The target was a DUF4334 domain-containing protein from Myxococcota.

Target sequence: MNTKDFLSLSRSELRSLLENGHPIDPGALDDSEYRGVSLGLPAPIVAMTWLTFRKTFRRDPTTGALRGWNVRMQQAGLDGPREPMCDARGKPRCFGFYEVRDGRAYDMPVAARHGLVIDYNLAGENGRLDPIRLGRDPLVSLDEGRVDRLLGWTYLDLGLARVGTPSYFLLEREGPLSYVP

Starting minibinder sequence: NGFIKLTSKQYLTLIIIAATAIIETIKLIEENKGKDDKKVFILQEQLRFLIVILFTDIEDGIDAVKEEN

A model of the two together, with the target as the first chain:
């Protein structure tokens, strides 16, 4: 299944891929960046925001925790150039910072606890009142024992409830980090 | 589904609030496009999250209607 084929999958099919996905060795993610492709959202919404983005993984040398962030990307389609959107100082726009944890530490509304969870509440770089802090992304590998293609999904942790969203994403490994904010 | 027991009417209210916030965010993006790139980035990030909330409220609202019948 190539990247374009994922865009045609239903949310039911994406959920099945997530739940049948494979564990990820978090050590294999350190110092890496991935092309992200948004899945499951209506096409007009993707067009007004983004289809492609970048997700990153970097072990914090002080704490040992696996962390990361999202990068805004120029929207050139799946076959176009993969360049970040940069601010006036020429720096990539980074947002939505997170820490990566073992899925078994989470009570999630999907059968994917065998994977990892991207936890936006564990990163102080997000604003204290930023609603992204409610987000949790279960993350699995599409290929057993490999980290070149990952599938993620977003649910919201409201404290007393965990609420699923329609938002899925595909991650395709591109190489070592090109920029650390 | 979910542990918050809201009525279908309460979900409809949340849907209207989210849709209103989406409309205002779109207006702010258009007002600031070409003028303040950092503000546009922040607004686009917020727009994406509000849309996710809107769809979540729609799905939960449908479930509440089913439970009330």
């Amino acid at each position: 299944m190539n990247t374009k084929d994922f865009l045609s999958l239903s949310r039911s099919e994406l959920r099945s891929l997530l739940e049948n996905g494979h564990p990820i060795d978090p050590g294999a993610l350190d110092d890496s960046e991935y092309r992200g492709v948004s899945l499951g959202l209506p096409a007009p919404i993707v067009a007004m925001t983004w289809l492609t983005f970048r997700k990153t993984f970097r072990r914090d040398p002080t704490t040992g925790a696996l962390r990361g962030w999202n990068v805004r990307m120029q929207q050139a389609g799946l076959d176009g150039p993969r360049e970040p959107m940069c601010d006036a100082r020429g720096k990539p726009r980074c947002f939505g910072f997170y820490e990566v944890r073992d899925g078994r530490a989470y009570d999630m509304p999907v059968a994917a606890r065998h994977g990892l969870v991207i936890d936006y509440n564990l990163a102080g770089e997000n604003g204290r009142l930023d609603p992204i802090r409610l987000g949790r992304d279960p993350l699995v590998s599409l290929d057993e024992g490999r980290v070149d293609r990952l599938l993620g999904w977003t649910y919201l942790d409201l404290g007393l409830a965990r609420v699923g969203t329609p938002s899925y994403f595909l991650l395709e490994r591109e190489g070592p980090l090109s920029y650390v904010p | 589904n979910g542990f918050i027991k809201l009525t279908s009417k309460q979900y409809l209210t949340l849907i209207i609030i989210a849709a209103t916030a989406i409309i205002e965010t779109i207006k702010l993006i258009e007002e600031n496009k070409g003028k303040d790139d950092k503000k546009v980035f922040i607004l686009q990030e917020q727009l994406r999250f509000l849309i996710v909330i809107l769809f979540t409220d729609i799905e939960d609202g449908i479930d509440a209607v089913k439970e009330e019948n």

Every structure and binding effect described here was predicted by computation, not measured.

## Variant 1

Ile4→Met changed a binder loop residue that touched target Ala161, and Gln44→Ser shortened a helix 2 residue hydrogen-bonded to target Arg72. The pair was predicted to diminish binding sharply, so the starting sequence remained the working design. The binder could not be placed reliably. Serine may have been too short to reach Arg72, but neither edit was tested alone.

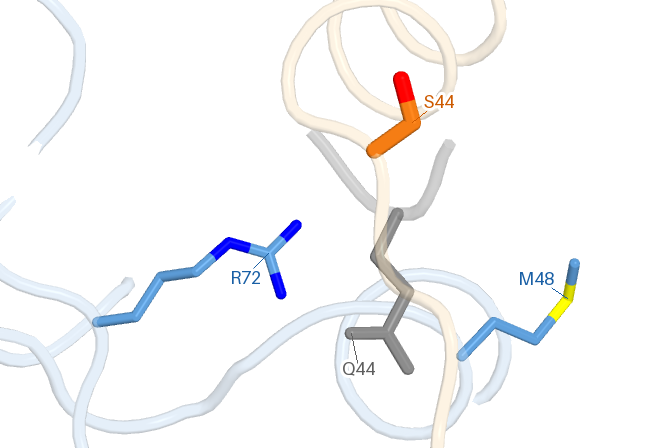
Binder Gln44→Ser near target Met48 and Arg72, with the old side chain gray, the new one orange and target residues blue. Here and below, any dashes link polar atoms that lie close in one sampled model; some don't hold up in repeat predictions, and the text doesn't count them.

## Variant 2

Arg48→Val and Phe49→Gln altered neighbors on binder helix 2. Arg48 had hydrogen-bonded to target Ser38, Thr49 and the Trp50 backbone, while Phe49 lay against target Pro131, Ile132 and Leu156. Predicted binding was greatly diminished, leaving the complex uncertain. Valine cannot make those hydrogen bonds, and glutamine probably suited the nonpolar patch poorly.

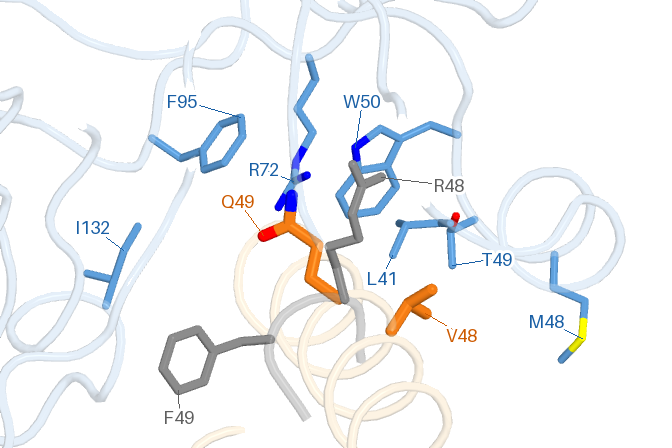
Binder Arg48→Val and Phe49→Gln among target residues including Thr49, Trp50 and Ile132.

## Variant 3

Farther along helix 2, Thr56→Tyr enlarged a residue touching target Val163, and Glu59→Gln neutralized the salt-bridge partner of target Arg11. Binding was predicted to stay about the same, and the edits were not kept. Tyr56 still met Val163, while Gln59 had no steady partner. The salt bridge may have mattered little, or new contacts elsewhere made up for it.

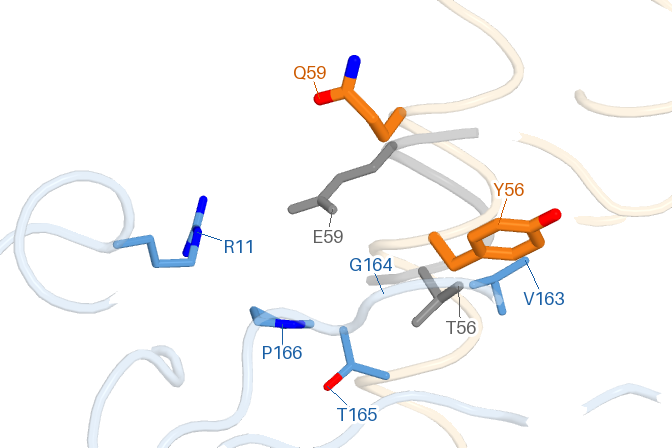
Binder Thr56→Tyr and Glu59→Gln with target Arg11 and Val163 through Pro166.

## Variant 4

Gln44→Glu and Glu45→Met changed two helix 2 partners of target Arg72. Binder Glu45 had formed salt bridges with it and with target Arg93, and touched target Trp50 and Phe95. The edits were predicted to diminish binding severely, and no dependable arrangement emerged. Moving the negative charge back one position may have mismatched it with the arginines.

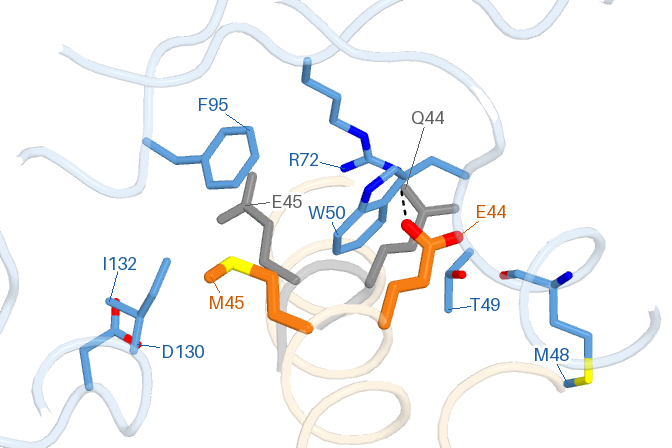
Binder Gln44→Glu and Glu45→Met near target Trp50, Arg72 and Phe95.

## Variant 5

Ile42→Tyr, at a helix 2 site that only grazed target Arg93, came with Arg48→Thr, which replaced the hydrogen-bond partner of target Ser38, Thr49 and Trp50. Predicted binding diminished steeply, and the binder's placement was unclear. Both variants lacking binder Arg48 fared badly, suggesting that its long polar side chain mattered, though each carried another edit.

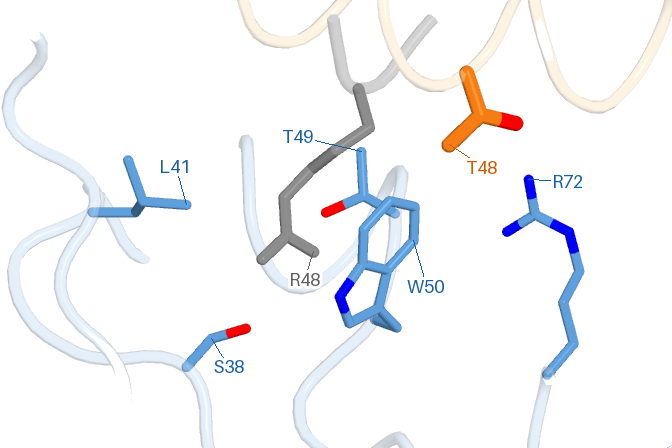
Binder Arg48→Thr with target Ser38, Leu41, Thr49, Trp50 and Arg72.

## Variant 6

Leu47→Ala trimmed a helix 2 residue touching target Thr49, and Phe55→Asp replaced a ring resting against target Pro42, Ile45 and Pro166. Together they were predicted to diminish binding and were dropped. The new contacts could not be trusted, but lost nonpolar surface and a charge facing a hydrophobic patch were plausible causes.

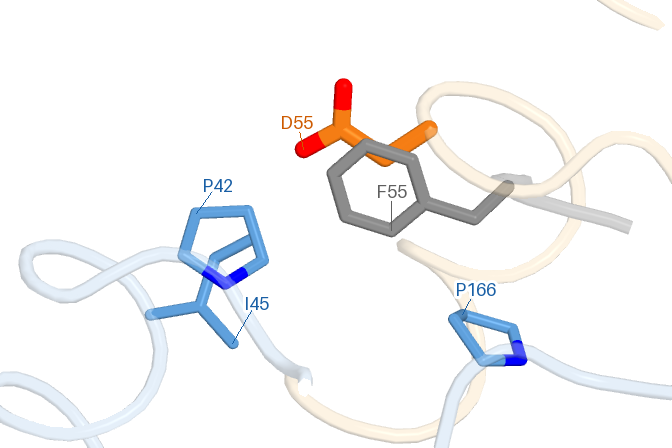
Binder Phe55→Asp, with the variant overlaid on the earlier pose, beside target Pro42, Ile45 and Pro166.

## Variant 7

Helix 2 received Phe41→Trp and Thr56→Leu. Binder Phe41 had touched target Met85 and Arg93, its backbone hydrogen-bonding to target Arg72, and binder Thr56 had met target Val163. Predicted binding hardly changed, and the working design stood. Both replacements kept those neighbors, but the binder shifted, and its Gln44 traded Arg72 for the backbone of target Met48 and Thr49. Gains and losses may have balanced.

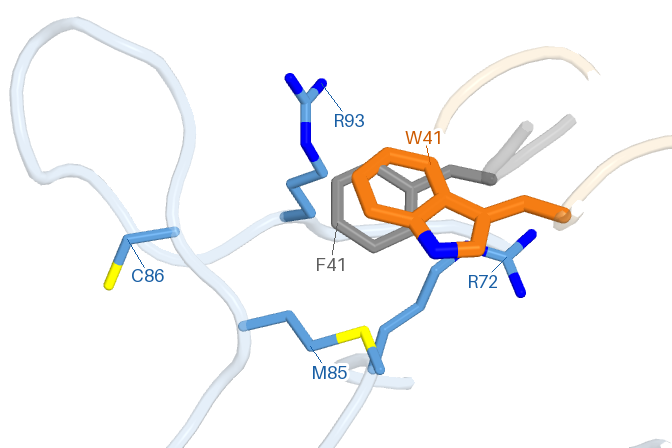
Binder Phe41→Trp with target Arg72, Met85, Cys86 and Arg93.

## Variant 8

Ile26→Trp enlarged a helix 1 residue that brushed target Met48, while Glu45→Tyr removed the charge paired with target Arg72 and Arg93. The combination was predicted to leave binding much as it was and was not adopted. In a shifted pose, binder Trp26 leaned on Met48, and Tyr45 hydrogen-bonded to target Asp130 and the Ile132 backbone, perhaps compensating for the salt bridges.

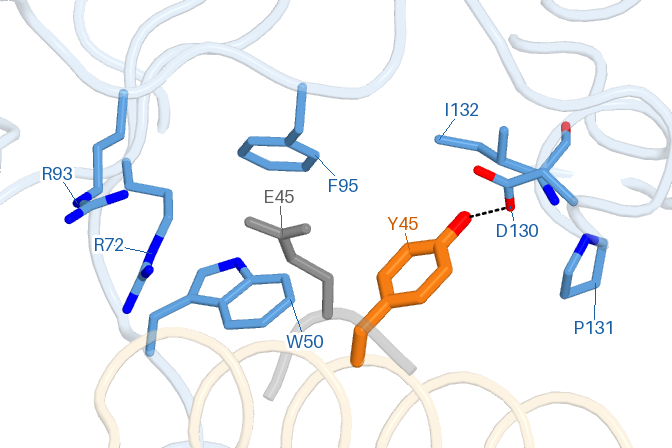
Binder Glu45→Tyr near target Arg72, Arg93, Asp130 and Ile132.

## Variant 9

Ile26→Val alone shortened the helix 1 residue at the edge of target Met48. Predicted binding was essentially unchanged, so isoleucine stayed. Binder Val26 and Leu47 both contacted Met48, suggesting that a little extra contact there counted for little.

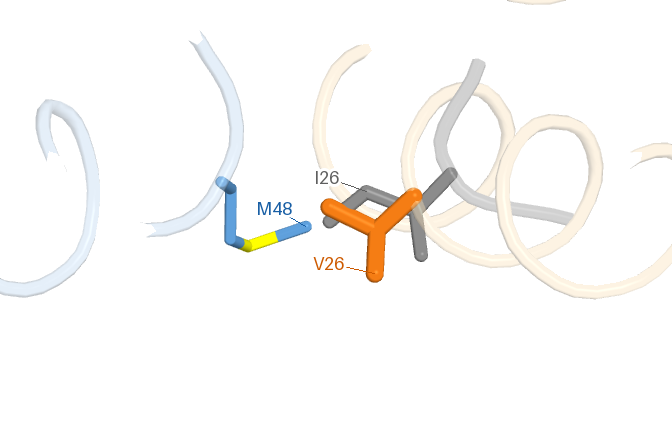
Binder Ile26→Val beside target Met48.

## Variant 10

Gln44→Ala and Glu59→Gly removed the helix 2 side chains that engaged target Arg72 and Arg11, respectively. They were predicted to diminish binding heavily, with no reliable model of the complex. All three variants replacing binder Gln44 fared badly, pointing to its amide, although glycine could also have loosened the helix.

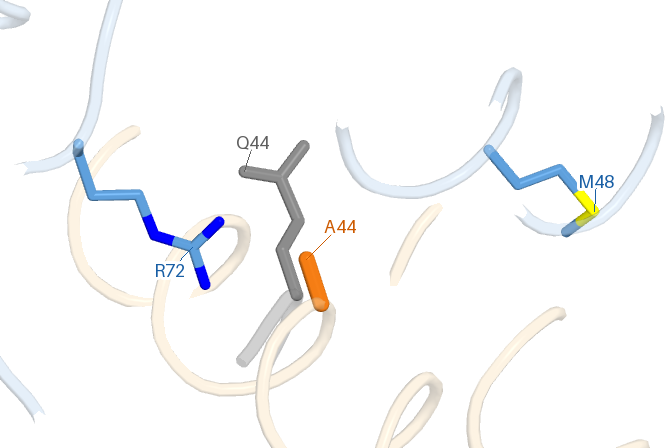
Binder Gln44→Ala with target Met48 and Arg72.

## Variant 11

Val52→Ile and Phe55→His lay a turn apart on helix 2. The valine had touched target Leu41 and Thr165, and the phenylalanine target Pro42, Ile45 and Pro166. This variant was predicted to boost binding and became the working design. The binder shifted, leaving its Ile52 against Thr165 and His55 against Pro166, while its Phe41 reached target Phe95 and its Gln44 bonded to the target Met48 backbone. Since the edited residues lost partners, better seating of the whole helix may have been responsible.

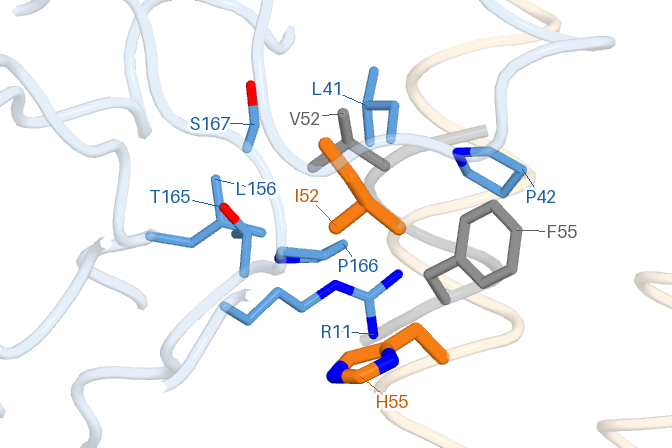
Binder Val52→Ile and Phe55→His near target Leu41, Pro42, Thr165 and Pro166.

## Variant 12

Asp60→Glu lengthened a helix 2 residue with no lasting target contact. The edit boosted predicted binding and was carried forward. Glu60 had no steady partner either, although binder Phe41 returned from target Phe95 to Met85 and Arg93, and binder Glu45 met Phe95. Direct contacts did not explain the gain; glutamate's greater preference for helices might.

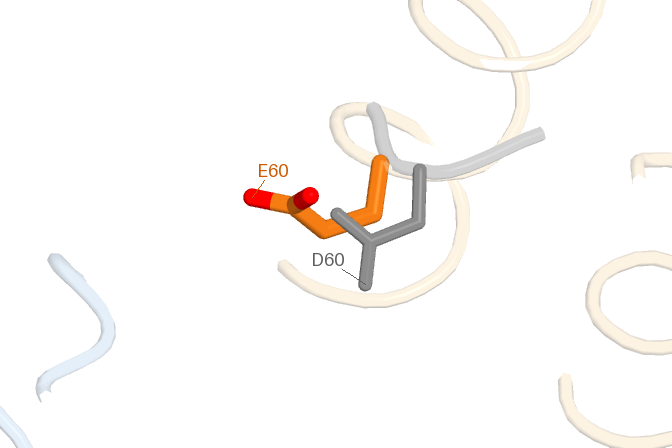
Binder Asp60→Glu, with no target residue close enough to draw.

## Variant 13

Ile26→Tyr on helix 1 and Thr56→Leu on helix 2 replaced residues touching target Met48 and Val163, respectively. Predicted binding was strongly diminished, and both were discarded. Those contacts persisted, while binder Glu45 lost target Phe95. The contacts offered no clear explanation, especially as Leu56 and a bulky Trp26 had each been tolerated in earlier binders.

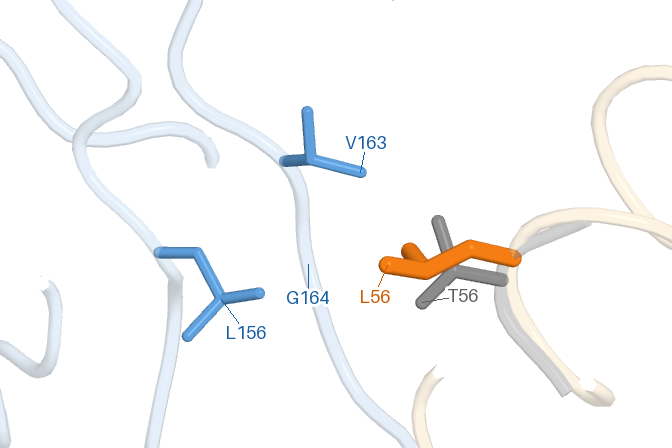
Binder Thr56→Leu with target Leu156, Val163 and Gly164.

## Variant 14

Phe3→Ser removed a ring in the binder's loop that rested on target Leu160, and Asp57→Phe put one at a helix 2 site lacking steady contact. The pair was predicted to boost binding greatly and entered the working design. In a shifted pose, binder Phe57 covered target Leu156 and Leu158. Binder Ser3 hydrogen-bonded to the target Arg162 backbone, the backbones of binder Ile4 and target Leu160 paired, and binder Ile4 and Leu6 met target Ala161. Both hydrophobic burial and a closer-fitting loop could have contributed; their effects were not separated.

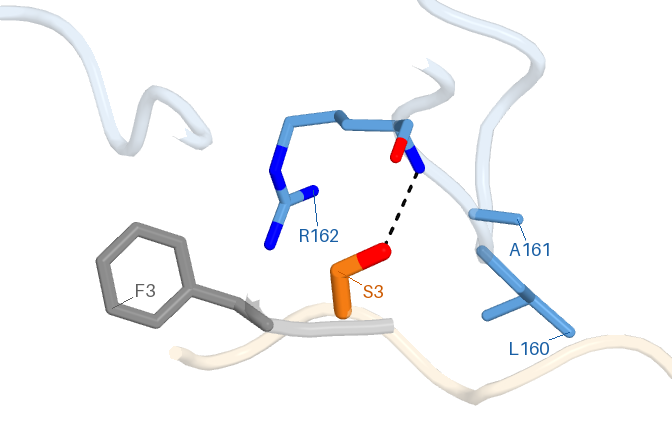
Binder Phe3→Ser, with the old binder overlaid on the new pose, beside target Leu160, Ala161 and Arg162.

## Variant 15

On helix 2, Phe49→Leu shrank the residue against target Pro131, Ile132, Thr154 and Leu156, and Glu59→Tyr replaced the partner of target Arg11. These edits were predicted to diminish binding sharply and were left out. Binder Leu49 reached only Pro131 and Ile132, and Tyr59 made no lasting contact. Because losing the Arg11 salt bridge was tolerated in variant 3, poorer filling of the patch seemed the likelier cause.

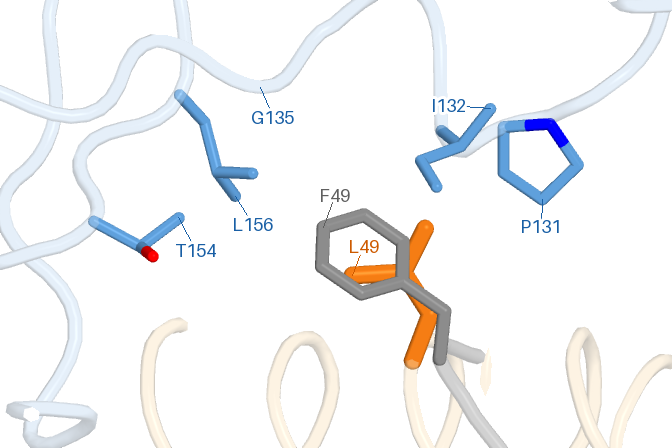
Binder Phe49→Leu with target Pro131, Ile132, Gly135, Thr154 and Leu156.

## Variant 16

Asp37→Glu and Phe41→Trp enlarged residues early in helix 2. The aspartate had formed a salt bridge with target Arg93, and the phenylalanine had touched target Arg72, Met85, Arg93 and Phe95. Predicted binding held about level, so the working design was retained. Binder Glu37 lost the bridge and Trp41 lay against target Arg93 and Cys94, suggesting an adaptable end of the interface.

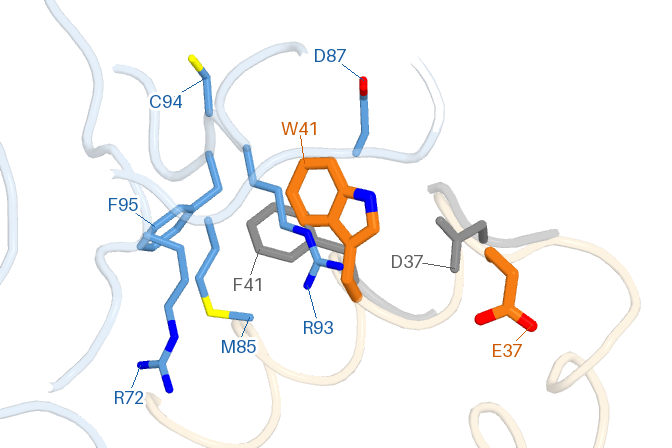
Binder Asp37→Glu and Phe41→Trp near target Arg72, Met85, Arg93, Cys94 and Phe95.

## Final design

The best design overall was variant 14, carrying Phe3→Ser, Val52→Ile, Phe55→His, Asp57→Phe and Asp60→Glu. Together these were predicted to boost binding far beyond the start, with a confidently modelled interface.

Final sequence: NGSIKLTSKQYLTLIIIAATAIIETIKLIEENKGKDDKKVFILQEQLRFLIIILHTFIEEGIDAVKEEN

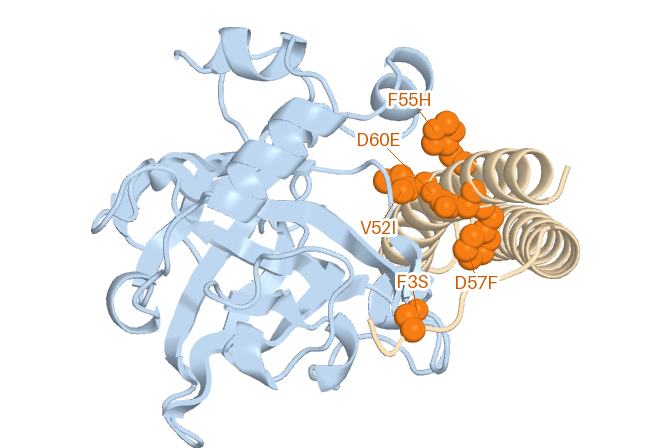
The final complex, with the target pale blue, the binder pale orange and side chains that differ from the start as orange spheres.

## What the target wanted

The predictions favored a helix presenting large hydrophobic side chains: binder Phe49 against target Pro131, Ile132 and Leu156, binder Phe57 against target Leu156 and Leu158, and binder Ile52 against target Leu41 and Trp50. They also favored binder His55 by target Pro42 and Ile45, glutamate at binder position 60, and a small polar residue at position 3, in a loop bonded to the target backbone. Near target Arg72, they supported keeping binder Gln44 and Arg48, an aromatic ring at 41, and glutamate or a hydrogen-bonding tyrosine at 45.

The changes to avoid, mostly inferred from paired edits, were replacing binder Gln44, Arg48 or Phe49, putting an acid at 55, and combining Tyr26 with Leu56. Extra bulk at binder positions 26, 41 and 56 brought no predicted gain.